The target is the retrovirus-related Pol polyprotein from transposon TNT 1-94 of rosids, possibly just one domain of it. The site is mostly helical and mixes acidic residues, such as E51, D62 and E69, with C55, Y63 and Y66.

Target sequence: MHAQLQALCKEFEILHMKAGESVDEYFARTLTIANRMRIHGEKMEDVRIIEKIICSMTSKFDYVVYSIEESNDIDTMSVDELQCSLLMHEQHMSNHVEEEQALKVTHAGNFSGRSGRR

Starting minibinder, 66 residues: SMFESFQKVQNNLLNKIRTVIKQIEDAEDDGDDDEVEHLIKHLIRLIRRFVRLGEFFLDALKMQAQ

Computed backbone of the complex, before any changes:
């Protein structure tokens, strides 16, 4: 019983995002292993999958991982929500939308947080 | 502020680590060796998260600590 599951657990442990791999490819590989573990009776809750994913992403996603950790309770997040957030970030990295997003943040900013004399 | 955001994320990870340590103790008391192995692997992932984000934050703090 444990030998088959042990091999899958090892595979899940060493899994990491490869250089040049897309978010969709990374999620597909990770979920394939996680689903095989579930078939063998392993408890594979979303939080466990999410933790593995964010722990093992390439460093170019460090800022978005920080943003997710700061803004969300990982325990209440779904795998689909994480994937959507990461896809949005990946798209901005390959587009010029980053400039428009910075402009939107500037437009959403206001004087309510007035800094006083300086 | 950056310090408050850093502290929030760091404290959240430390709380998760504390929780998993307690879960390991409970699983050991129950004699559930498979759960202990599972939880130790979870603890290792949390430690990796802590280290990875800690290095990111240290770089940010170094730029601020002029």
């Amino acid at each position: 019983m444990h030998a088959q599951l042990q091999a899958l657990c090892k595979e899940f442990e060493i899994l990491h995002m490869k250089a040049g791999e897309s978010v969709d490819e990374y999620f597909a590989r990770t979920l394939t292993i996680a689903n095989r573990m579930r078939i063998h009776g392993e408890k594979m809750e979303d939080v466990r999958i999410i933790e593995k994913i964010i722990c093992s992403m390439t460093s170019k996603f460090d800022y978005v991982v920080y943003s997710i950790e700061e803004s969300n309770d990982i325990d209440t997040m779904s795998v689909d929500e994480l994937q959507c957030s990461l896809l949005m970030h990946e798209q901005h990295m390959s587009n010029h939308v980053e400039e428009e997003q910075a402009l939107k943040v500037t437009h959403a900013g206001n004087f309510s947080g007035r800094s006083g004399r300086r | 502020s950056m310090f408050e955001s850093f502290q929030k994320v760091q404290n959240n990870l430390l709380n998760k680590i504390r929780t998993v340590i307690k879960q390991i103790e409970d699983a050991e008391d129950d004699g559930d060796d498979d759960e202990v192995e599972h939880l130790i692997k979870h603890l290792i992932r949390l430690i990796r998260r802590f280290v990875r984000l800690g290095e990111f934050f240290l770089d940010a703090l170094k730029m601020q600590a002029q």

Structures and outcomes alike come from computed predictions, not measurements. Each round mutates the parent, the best binder so far.

Q: What does E35H do?

A: It is predicted to be harmless. Binder E35 loses its salt bridge to target K43, and histidine finds no lasting partner, so that bridge seems dispensable. The parent stays.

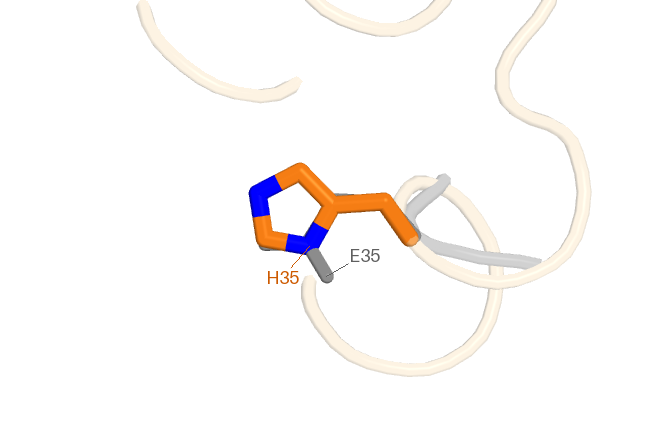
E35H, with the old binder laid onto the new pose, shows the old side chain in gray and the new in orange, with no target residue (blue in the close-ups) near enough to draw. The close-ups each come from a single predicted structure, whose polar contacts are dashed; some don't hold up in repeat predictions, and the text doesn't count them.

Q: How does L13I/Q23E/H38D fare?

A: The predicted effect is neutral, and the parent stands. Binder position 13 still grazes target E69, position 23 stays uninvolved, and position 38 gives up only faint contact with target K43 and R48.

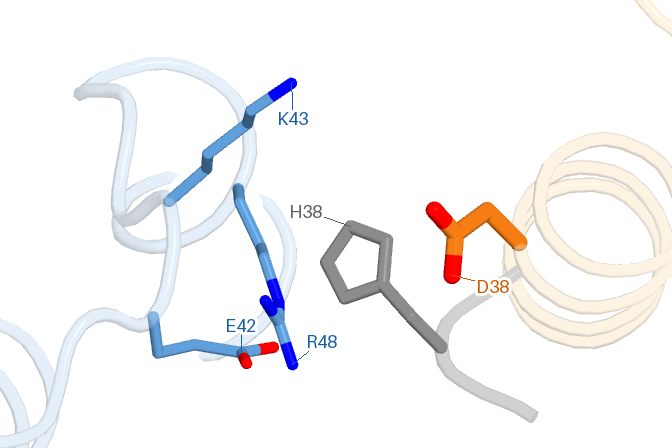
H38D is shown with target E42, K43 and R48.

Q: What happens with R52G?

A: It is computed to be unfavorable. Binder R52, on helix 2, hydrogen-bonds to the backbone of target C55, M57 and T58, packs against M57 and forms a salt bridge with D62. Glycine has no side chain for this work, and the variant cannot be placed reliably.

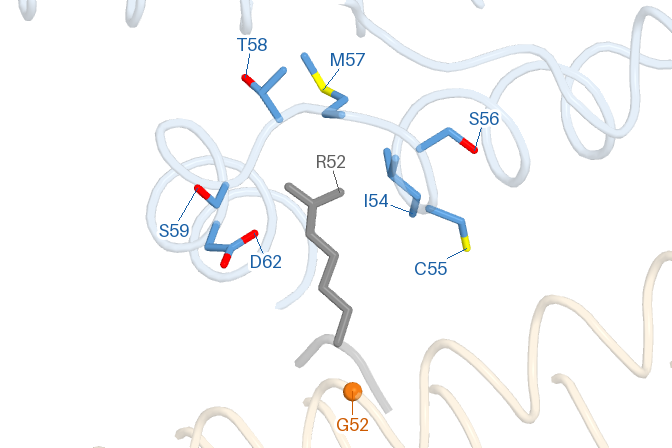
R52G is shown with target C55, M57, T58 and D62.

Q: And F56L?

A: It is predicted to bind worse. The binder's F56 ring rests against target D62, Y63 and Y66. With leucine the pose is uncertain, suggesting that this patch needs a broad aromatic face.

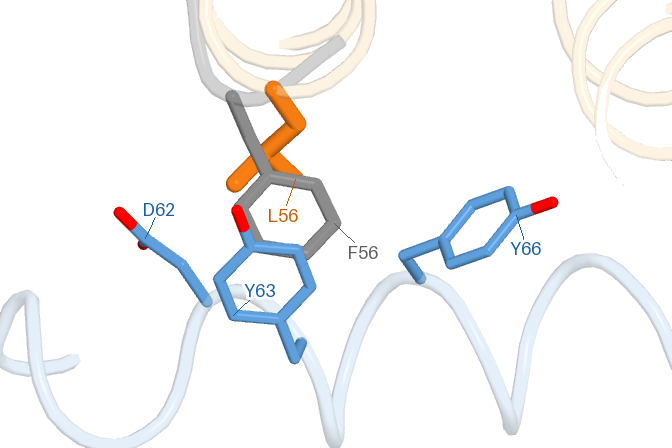
F56L is shown with target D62, Y63 and Y66.

Q: What comes of R45K?

A: The predicted effect is negative, with no dependable pose. Binder R45 sits near the like charge of target R48. Lysine keeps that charge, and the contacts do not explain why it does worse.

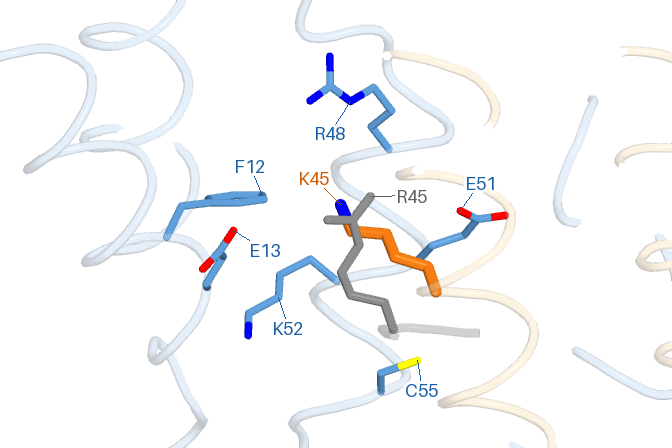
R45K is shown with target R48, E51, K52 and C55.

Q: What about D34Q/R45Y/R52M?

A: It is inferior by the score, and its placement is uncertain. Binder D34 has no regular target partner, and R45 lies near a like charge. Losing R52's hydrogen bonds and salt bridge is a plausible cause, though the mutations are not separated.

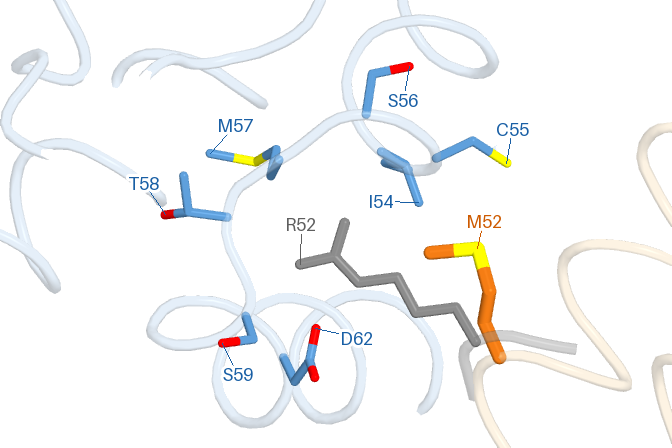
R52M is shown with target C55, M57, T58 and D62.

Q: How does R52T turn out?

A: It is predicted to be harmful, again leaving the pose unsettled. Threonine can hydrogen-bond, but it is uncharged and probably too short to reach both the target's backbone and its D62.

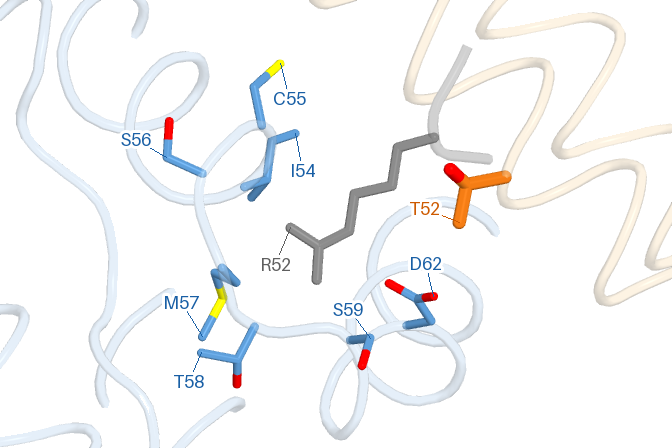
R52T is shown with target C55, M57, T58 and D62.

Q: What does H38L/R45Q/R48I do?

A: It is computed to be favorable and becomes the parent. Binder R45 and R48 sit near target R48 and K52, respectively, positive against positive. Their replacements pack instead, Q45 on target E51 and I48 on target C55. Binder L38 only brushes target R48, and binder R52 stops packing on target M57. Trading repulsion for packing probably helps, but no single mutation can take the credit.

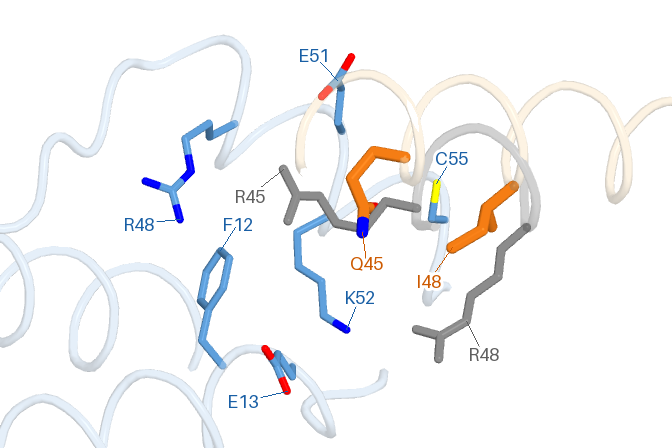
R45Q and R48I are shown with target R48, E51, K52 and C55.

Q: What is the effect of L13K?

A: It is predicted to bind worse, and no clear pose emerges. Binder L13, on helix 1, has only marginal contact with target E69, which explains little. Since isoleucine was tolerated in an earlier combination, the position may need a hydrophobic side chain.

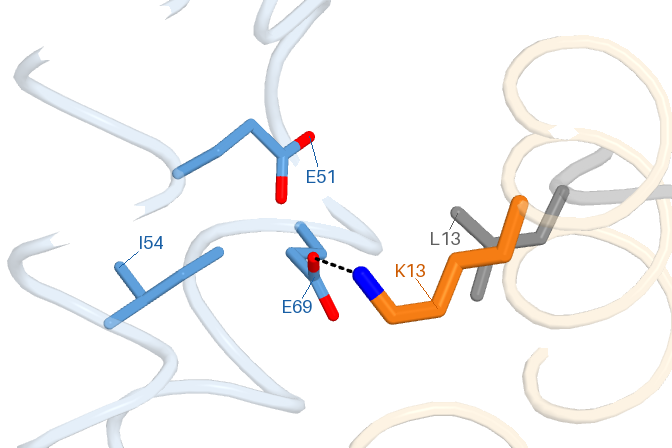
L13K is shown with target E51, I54 and E69.

Q: How does R49Y fare?

A: The predicted effect is strongly negative. Binder R49 forms salt bridges with target E51 and E69 while packing against I54 and C55. Tyrosine offers bulk without charge, which likely explains why no trustworthy pose remains.

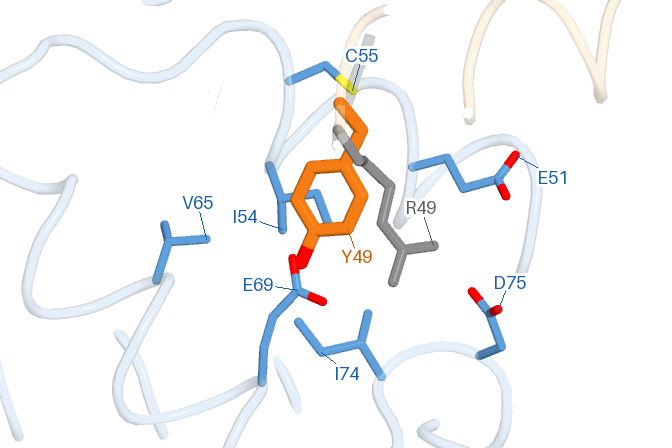
R49Y, laid onto the parent's pose, is shown with target E51, I54, C55 and E69.

Q: And R52P?

A: It is far inferior by the score, with no reliable placement. Proline cannot reproduce the arginine's bonds to the target's C55 and M57 backbone or to D62, and it may also distort the binder's helix.

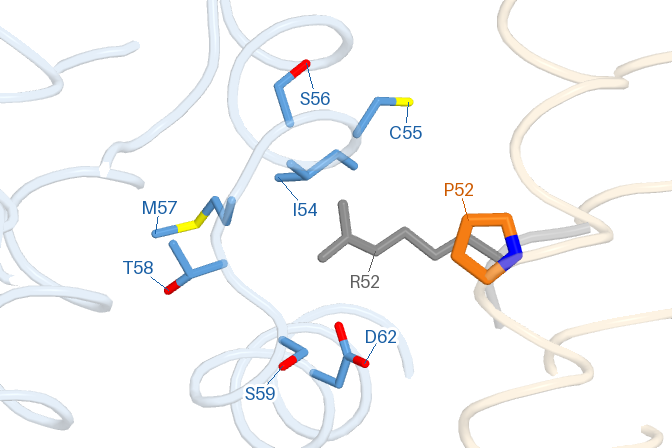
R52P, laid onto the parent's pose, is shown with target C55, M57 and D62.

Q: What happens with E35D?

A: It is computed to be neutral and is not kept. In this parent, neither acid has a lasting target contact. Binder K41 exchanges its closeness to target R48 for a salt bridge with target E13, without a net benefit.

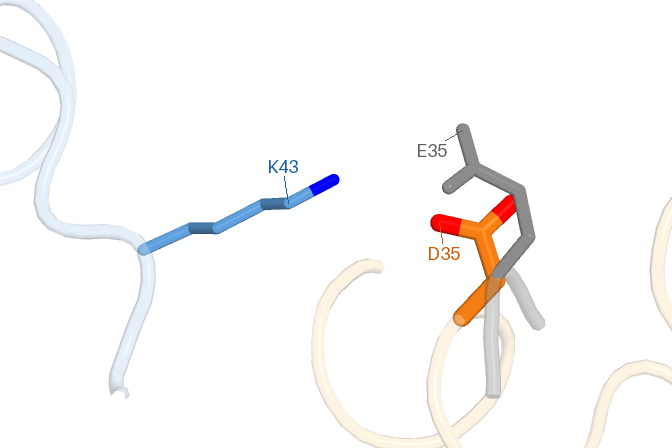
E35D is shown with target K43.

Q: What comes of L38E/Q45N/F57K?

A: It is about level by the score, so the parent stays. Binder E38 gains a salt bridge with target R48 but approaches the like charge of target E42. Binder N45 keeps the packing on target E51, adds a hydrogen bond to it and also touches C55. Position 57 stays off the interface. Gains and costs may cancel.

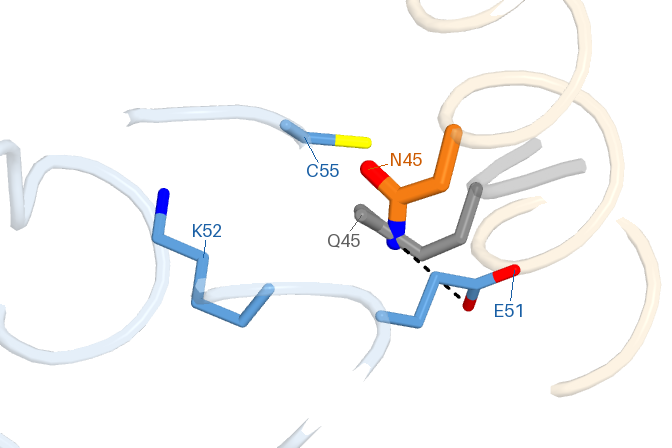
Q45N is shown with target E51, K52 and C55.

Q: How does F56V turn out?

A: It is computed to be unfavorable, and the pose becomes doubtful. Like leucine, valine presumably covers too little of target D62, Y63 and Y66 to replace the ring.

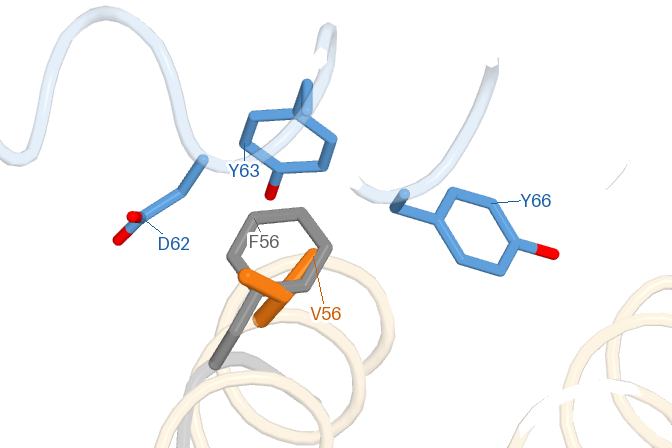
F56V is shown with target D62, Y63 and Y66.

Q: What about K8L?

A: It is predicted to be harmful. In this parent, binder K8 on helix 1 hydrogen-bonds to the backbone of target E70. Leucine's side chain cannot donate that bond and makes no lasting contact, which probably accounts for the loss.

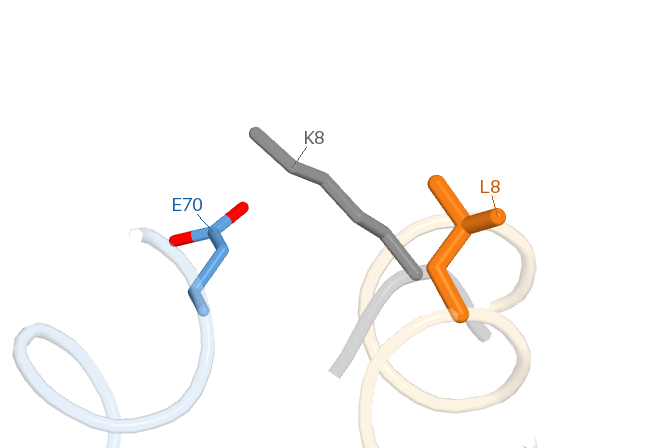
K8L is shown with target E70.

Q: What does F57L do?

A: It is predicted to bind far better and becomes the parent. Neither side chain at position 57 makes steady target contact, so the effect appears indirect. On binder helix 1, M2 and F6 now pack on target Y63, and S5 on target E70. Binder S5 and V9 lose their contacts with target Y66, and binder K41 no longer crowds target R48. Leucine may let the binder's helices settle differently. Lysine here, tried with other mutations, brought no gain, so merely removing the ring may not suffice.

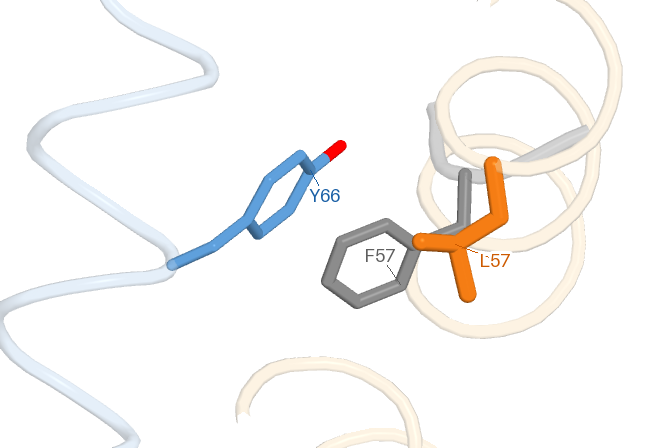
F57L is shown with target Y66.

Q: And F6I?

A: The predicted effect is sharply negative, leaving no convincing pose, and the parent stays. Binder F6 lies against target Y63, Y66 and S67. The smaller, branched isoleucine probably cannot match a flat ring on this surface.

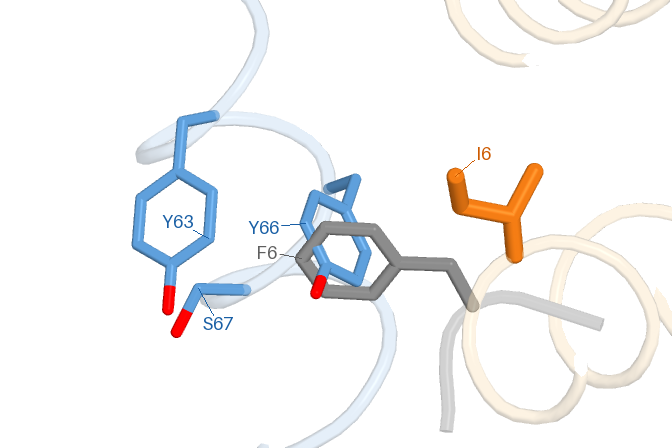
F6I is shown with target Y63, Y66 and S67.

The best design carries H38L/R45Q/R48I/F57L. It is predicted to bind far better than the start, with a confidently modelled interface.

Final sequence: SMFESFQKVQNNLLNKIRTVIKQIEDAEDDGDDDEVELLIKHLIQLIIRFVRLGEFLLDALKMQAQ

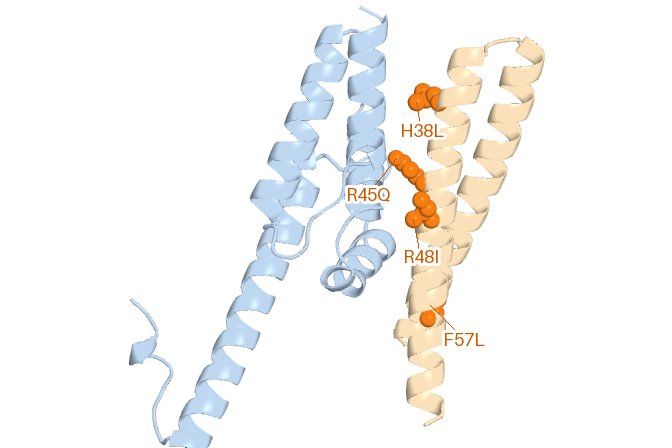
The final complex shows the target in pale blue, the binder in pale orange and the side chains that differ from the start as orange spheres.

For this target, the predictions favor arginine at binder position 49, spanning target E51 and E69, and at 52, reaching target D62 and the backbone of C55 and M57. They favor phenylalanine at binder positions 6 and 56, against target Y63 and Y66. Uncharged binder residues, as in the jointly introduced Q45 and I48, appear to suit the surface around target C55, and leucine at binder position 57 seems to help indirectly.

Around this core, binder M2, S5, V9 and L53 add packing, K16 pairs with target E51 and D75, K41 pairs with target E13, and H42 hydrogen-bonds to target E51. Binder positions 23, 35 and 38 look tolerant.

The predictions argue against replacing either key arginine, shrinking either ring, and putting lysine at binder position 13 or, as tested in an earlier parent, leucine at 8. Positive charge at binder positions 45 and 48, facing the target's R48 and K52, is probably also best avoided.